Side-chain changes in a nanobody against a Streptomyces SseB family protein

The target is an SseB family protein from Streptomyces: MPLADEVAAVHEGQPNPAALIGEFRRTSVLVPLVNDSLMSAELDGIRWIYAFTDEDALSRFAAARGSEPGTEWQYVTAAGARLLDVLIPAMDGPTGVALDAGSEQGAVFPPVAGIVPDSAAVDISNAPHGGNE

The starting binder is a 121-residue nanobody: QWQLVESGGGLVQAGGSLRLSCTASGFTISNYAMAWYRQTAGNEREWVAFIFYGGGTSYAKSVKGRFTISRDNAKNTVYLQMNSLKPEDTAVYYCATLYLGGRDGGLYDYWGQGTPVTVSS

Modelled complex:
Amino acid sequence: MPLADEVAAVHEGQPNPAALIGEFRRTSVLVPLVNDSLMSAELDGIRWIYAFTDEDALSRFAAARGSEPGTEWQYVTAAGARLLDVLIPAMDGPTGVALDAGSEQGAVFPPVAGIVPDSAAVDISNAPHGGNE
Amino acid sequence: QWQLVESGGGLVQAGGSLRLSCTASGFTISNYAMAWYRQTAGNEREWVAFIFYGGGTSYAKSVKGRFTISRDNAKNTVYLQMNSLKPEDTAVYYCATLYLGGRDGGLYDYWGQGTPVTVSS
């Protein structure tokens, strides 16, 4: 899986950031739902949407959170590009993606220029909902 | 055990410069996206700068053009070069990273203890 290969390269000390971002954008990822909302966490003013490369990655996350094996999680499937270009600009503040939480072999995609559209990038946009000015 | 240790803070006159260092132990910084944050008393931490996998950098609008984040992988250290300092830059500065491998599936931010910077007018 090309996205998984680029993530592995990061953890082997050989990151290729353009390829990592590109493969994420082209890859359909699983985004868990909690009460019909996308599962996320907020840390120090940035919201992080949980995304998973496949059902095995989601299952490892579920196990880490204490779910029994075989428990069915509700999720939507979306291309990474749809998350970065459509979903994140519509959010009520700076939002990034945490890929494959519950694994040491994950990656983050922060809300900065070159990853998200300029309108959603904290280093360019002065968006009222996520601005800490 | 993962540890981040910031150093290089101090008292400086407005218009001056400081270079902060953040040395990591227990993990390899090149495998992680690293950030600097700052905090004034009674306020939430404010994002300052970010360095992505492979070295792409991003800066908060309030510091862009004055601050530079960099990393030295051989020393396992992230730097923040702060130029043209203003009294408004007075804060405790923290380096940080996100850890995704928690056994509870949570996102964890690892932080140093901070290094205080005071910019006098």

The site is largely hydrophobic. With each chain numbered sequentially, the binder's CDR2 lays Phe52 and Tyr53 between target helix residues, including Val10, Leu20 and Ile21, and the target's Ala107 to Pro110 stretch. CDR3 brings leucines against target Trp48 and Val108, while the framework reaches target loops at Asp44 and Asp123. All structures and effects on binding here are predictions, not measurements, and may be mistaken. Each candidate makes one mutation in the parent, the best design so far.

Serine in place of Phe52, in CDR2, comes out far behind in the prediction. The phenyl ring sits among target Pro17, Leu20, Ile21, Pro110 and Ile115, and with serine the nanobody has no reliable placement. A small polar group presumably cannot fill that greasy hollow.

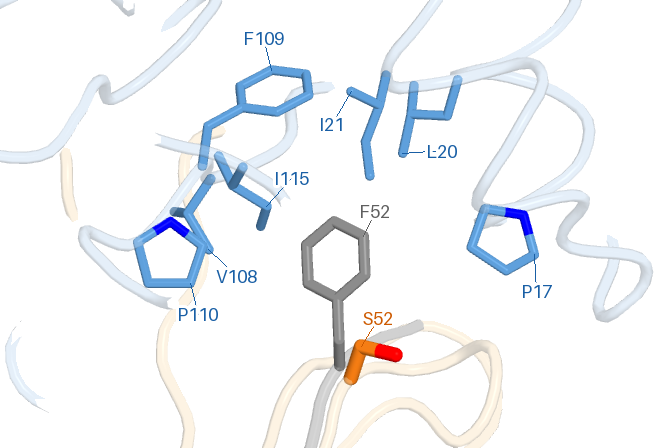
Serine (orange) in place of Phe52 (gray), laid onto the parent's pose, with target residues including Pro17, Leu20, Ile21 and Pro110 in blue. Only one of the repeated predictions is pictured each time, with dashes for its possible hydrogen bonds; the discussion ignores those that don't recur across predictions.

Tyrosine in place of Gly101, in CDR3, falls far behind the parent. The glycine only grazes the target's Gly102 to Glu104 loop. Tyrosine rests on target Ala64 and Gly102, and binder Lys61 picks up target Ser125, so the contacts do not explain the loss. Perhaps CDR3 accommodates the bulk poorly.

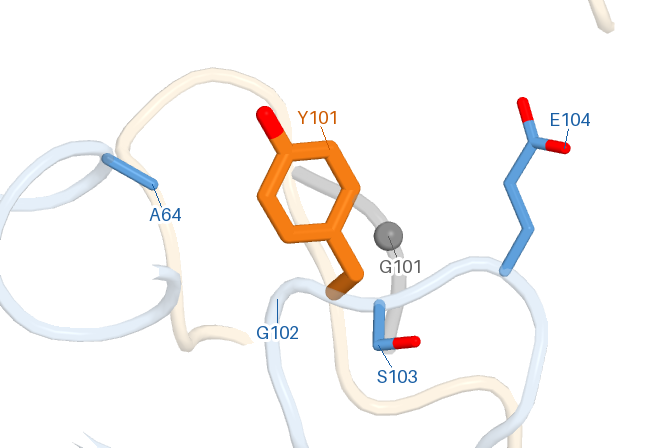
Tyrosine in place of Gly101, with target Ala64, Gly102, Ser103 and Glu104.

With asparagine in place of Tyr53, in CDR2, the candidate trails by a wide margin. The tyrosine lies against target Val10, Leu20 and Ala107 and hydrogen-bonds to the Val108 backbone. Asparagine gives no convincing pose, probably because it offers neither the reach nor the nonpolar surface.

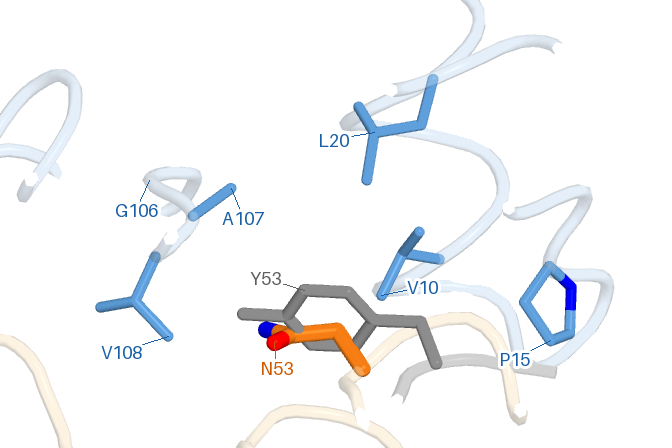
Asparagine in place of Tyr53, with target Val10, Leu20, Ala107 and Val108.

Phenylalanine in place of Ala33, in CDR1, comes out ahead in the prediction. Alanine scarcely reaches target Val108, whereas the ring covers both Val108 and Pro110, apparently filling spare room over a hydrophobic patch. This candidate becomes the parent.

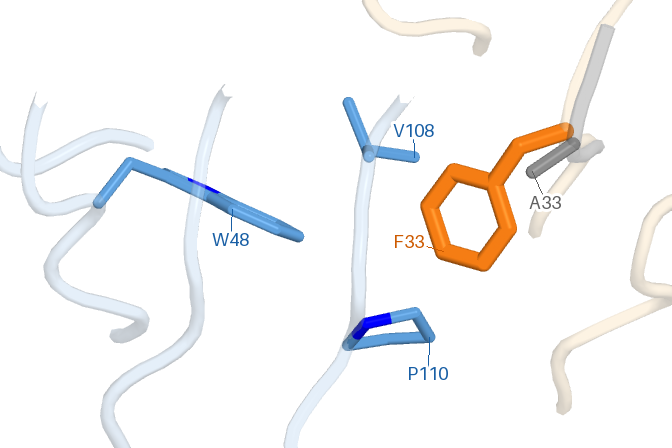
Phenylalanine in place of Ala33, with target Trp48, Val108 and Pro110.

Arginine in place of Leu98, in CDR3, lands far behind the new parent. Leucine nestles against target Trp48 and Val108, and with arginine the complex cannot be modelled with confidence. The likely cost is burying a charge against two nonpolar strand residues.

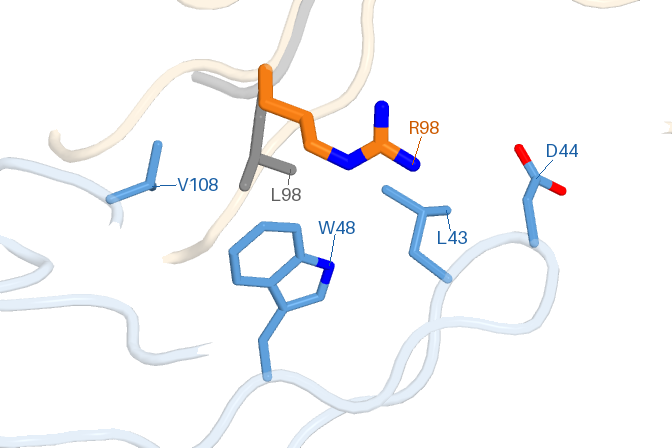
Arginine in place of Leu98, with target Leu43, Asp44, Trp48 and Val108.

The prediction puts valine in place of Phe52 far behind. Where the ring spans target Pro17, Ile21, Pro110 and Ile115, valine merely brushes Pro110, and the neighbouring binder Tyr53 loses target Ala107. Hydrophobicity alone seems insufficient here without the length to cross the hollow.

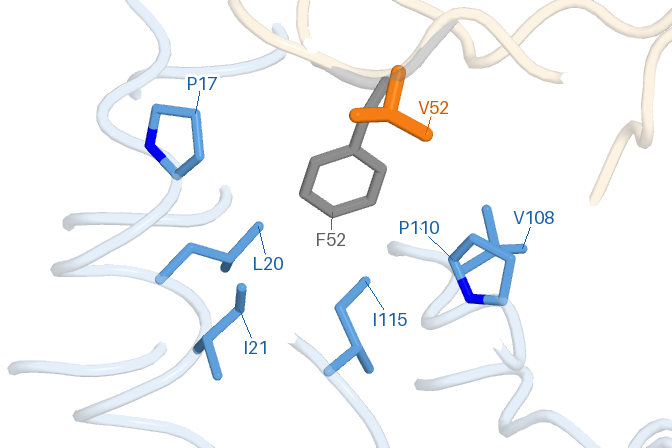
Valine in place of Phe52, with target Pro17, Ile21, Pro110 and Ile115.

Glutamine in place of Asn31, in CDR1, comes out about level with the parent. Both amides lean on target His11, and the longer one adds a hydrogen bond to its backbone. That bond may be worth little more than the bonds to water it replaces. Asn31 stays.

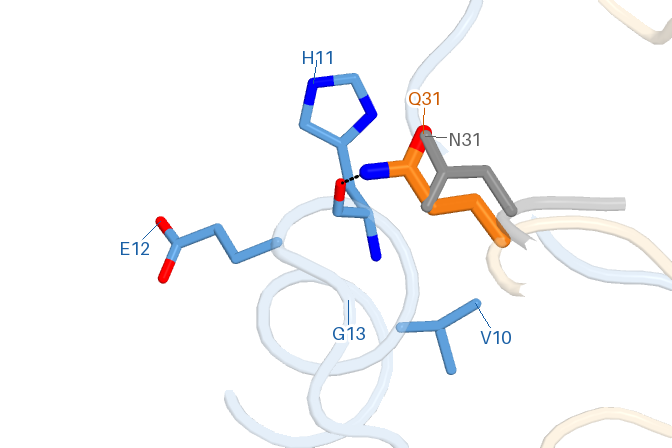
Glutamine in place of Asn31, with target Val10, His11, Glu12 and Gly13.

Isoleucine in place of Tyr53 leaves the candidate a long way behind. In this parent the tyrosine touches target Val10, Leu20, Ala107 and Val108 and keeps its backbone hydrogen bond, while isoleucine yields no dependable pose. Taken with the asparagine result, this suggests that the position needs the long ring, its hydroxyl, or both.

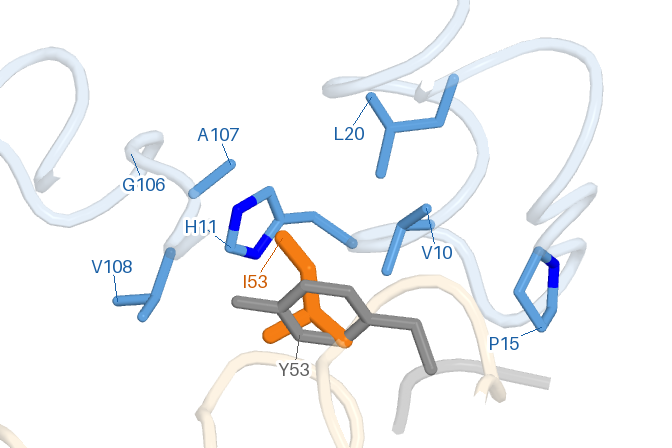
Isoleucine in place of Tyr53, with target Val10, Leu20, Ala107 and Val108.

Alanine in place of Leu100, in CDR3, drops far behind in the prediction. Leucine covers target Ala101, Gly106, Ala107 and Val108, and its backbone hydrogen-bonds to that of target Gly102. Alanine holds no consistent contact, so the larger side chain probably seats this part of the loop. A new hydrogen bond from binder Ser58 to target Asp123 and a salt bridge from binder Arg103 to target Glu104 do not compensate.

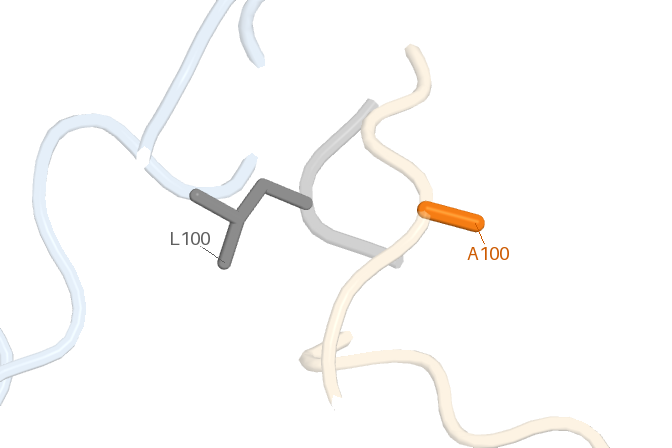
Alanine in place of Leu100, with the parent laid onto the new pose and no target residue near enough to draw.

Glutamate in place of Asp109, in CDR3, moves the candidate ahead. In the parent, the aspartate sits near the like charge of target Asp44 without packing against anything. Glutamate has the same neighbour but rests on target Leu43 and Asp44, and binder Leu100 gains target Ala98. The extra methylene seems to help through packing, since the charges remain close. Glu109 is carried forward with Phe33.

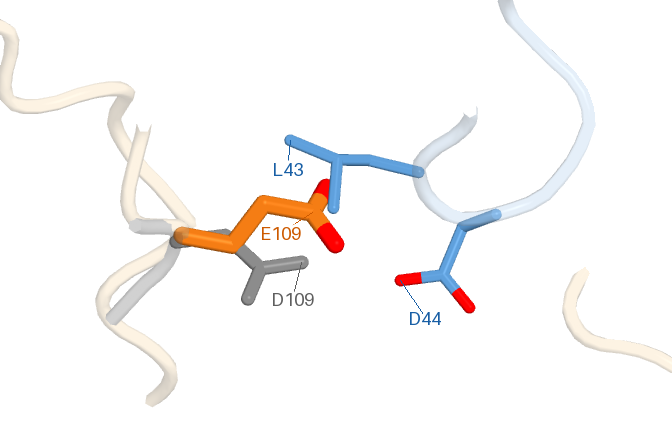
Glutamate in place of Asp109, with target Leu43 and Asp44.

A candidate with phenylalanine in place of Gly54, in CDR2, comes out far behind. Glycine just skims target Pro15 and Pro17, and with the ring added no trustworthy pose emerges. There may be too little room, or the turn may need a backbone shape that favors glycine.

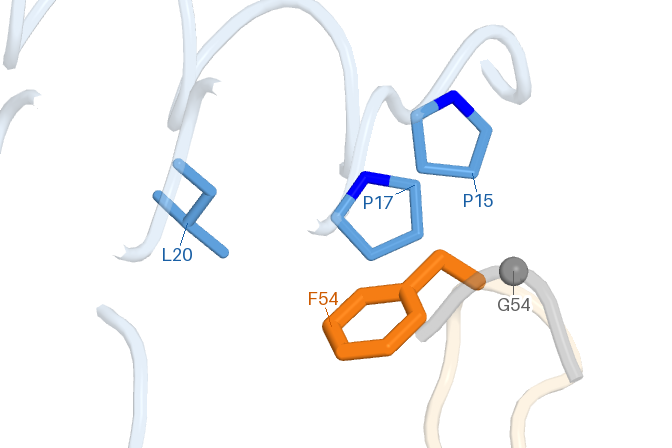
Phenylalanine in place of Gly54, with target Pro15, Pro17 and Leu20.

Tryptophan in place of Phe52 comes out behind in the prediction. The indole keeps the phenyl ring's partners, adds target Leu20 and Phe109, and hydrogen-bonds to the target's Val108 backbone. Binder Ser58 and Lys64 gain hydrogen bonds to target Asp123, while binder Leu100 loses target Ala98. These richer contacts do not account for the setback, though an oversized ring could shift how the rest of the nanobody sits.

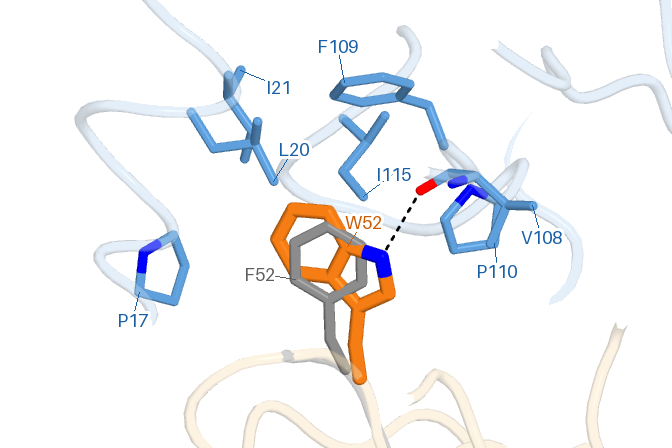
Tryptophan in place of Phe52, with target Leu20, Val108, Phe109 and Pro110.

With phenylalanine in place of Leu100, the candidate pulls ahead and becomes the parent. The ring keeps target Ala98, Ala101, Gly106 and Ala107 but gives up Val108, and the backbone hydrogen bond with target Gly102 passes to binder Gly105. Binder Asp104 now meets target Arg65 and binder Phe52 regains target Leu20, although binder Leu107 leaves target Ala98. The benefit may therefore come from CDR3 resettling around a larger hydrophobic anchor.

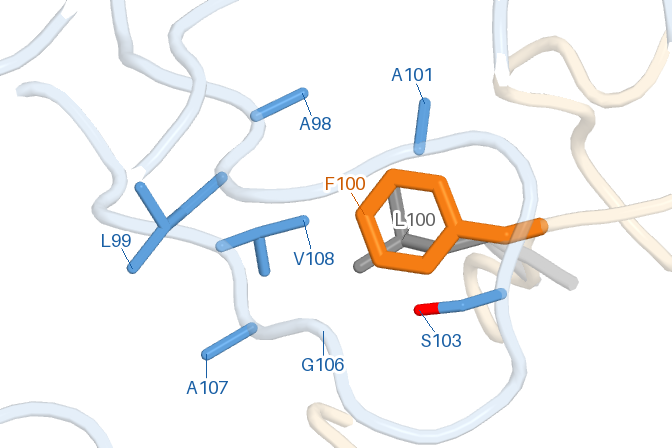
Phenylalanine in place of Leu100, with target Ala98, Ala101, Gly106 and Ala107.

Methionine in place of Gly54 falls a long way behind. It reaches target Pro15, and binder Ser58 gains a hydrogen bond to target Asp123, but binder Phe52 loses target Leu20 and Ile21. Even a flexible large side chain here appears to disturb the seating of CDR2.

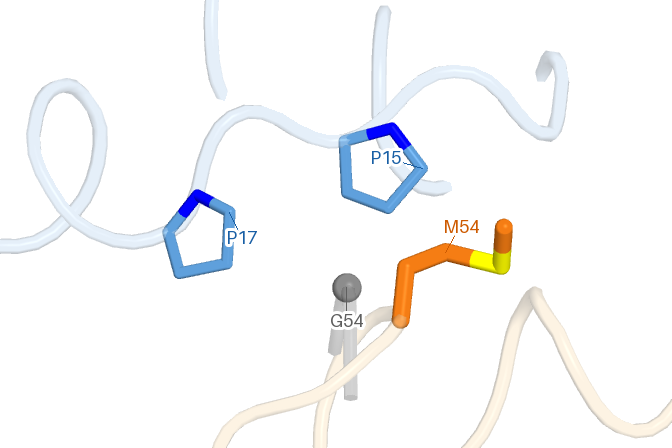
Methionine in place of Gly54, with target Pro15 and Pro17.

Leucine in place of Tyr32, in CDR1, ends up far behind in the prediction. Neither residue makes lasting contact with the target, yet binder Phe52 loses target Pro17, Leu20 and Ile21 and picks up Val112. New contacts from binder Ser58 to target Asp123 and from binder Phe100 to target Val108 do not make up the difference. The tyrosine may support the binding loops from within the nanobody.

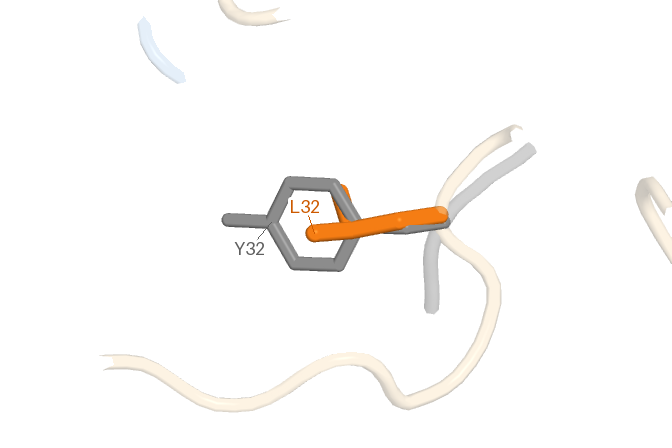
Leucine in place of Tyr32, with no target residue near enough to draw.

Serine in place of Gly101 runs roughly even with the parent. Neither residue engages the target steadily. Binder Arg45 gains a salt bridge with target Asp44, while binder Asp104 loses its packing against target Arg65. A small side chain seems tolerable where tyrosine, in an earlier parent, is not. Gly101 is kept.

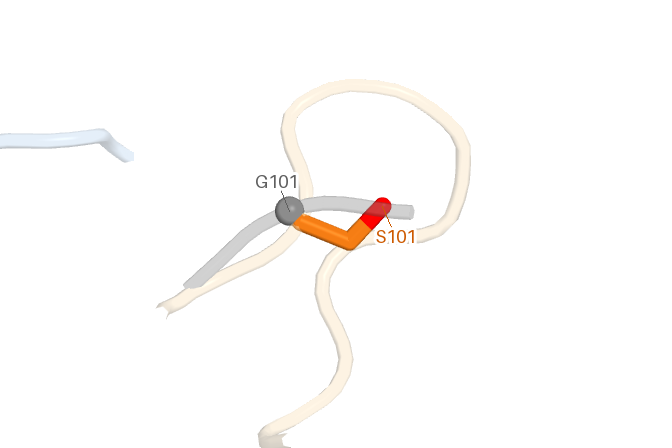
Serine in place of Gly101, with no target residue near enough to draw.

The best design overall carries Phe33, Phe100 and Glu109, and comes out far ahead of the start, with a confidently predicted interface: QWQLVESGGGLVQAGGSLRLSCTASGFTISNYFMAWYRQTAGNEREWVAFIFYGGGTSYAKSVKGRFTISRDNAKNTVYLQMNSLKPEDTAVYYCATLYFGGRDGGLYEYWGQGTPVTVSS

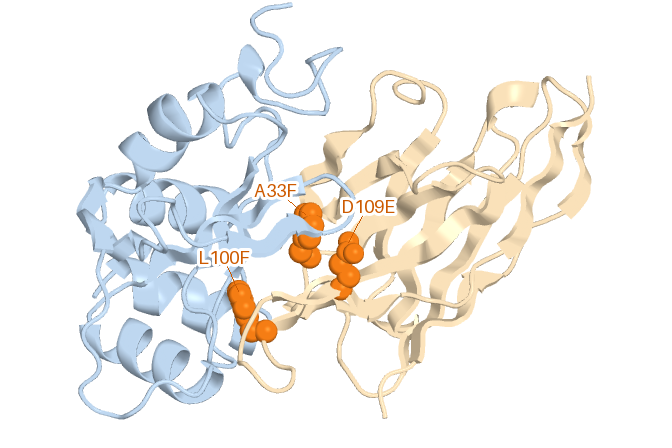
The whole final complex, with the target pale blue, the binder pale orange, and binder Phe33, Phe100 and Glu109 as orange spheres.

Against this target, the predictions favor a binder that spreads well-fitted hydrophobic side chains around target Val108 and Pro110. In CDR2, phenylalanine at 52 fares better than serine, valine or tryptophan, and tyrosine at 53 combines packing with a hydrogen bond to the target backbone. Phenylalanine at binder position 33 extends that surface. CDR3 does best with nonpolar Leu98 against target Trp48, a large hydrophobic residue at 100, preferably phenylalanine, and glutamate rather than aspartate at 109, reaching target Leu43.

The predictions disfavor shrinking the binder's anchors at 52, 53 and 100, putting arginine at 98, adding bulk at Gly54 or Gly101, and trading Tyr32 for leucine even though it has no steady target contact. Extra hydrogen bonds and salt bridges around this hydrophobic core bring no clear predicted gain in binding, and they do not rescue a candidate whose central packing is lost.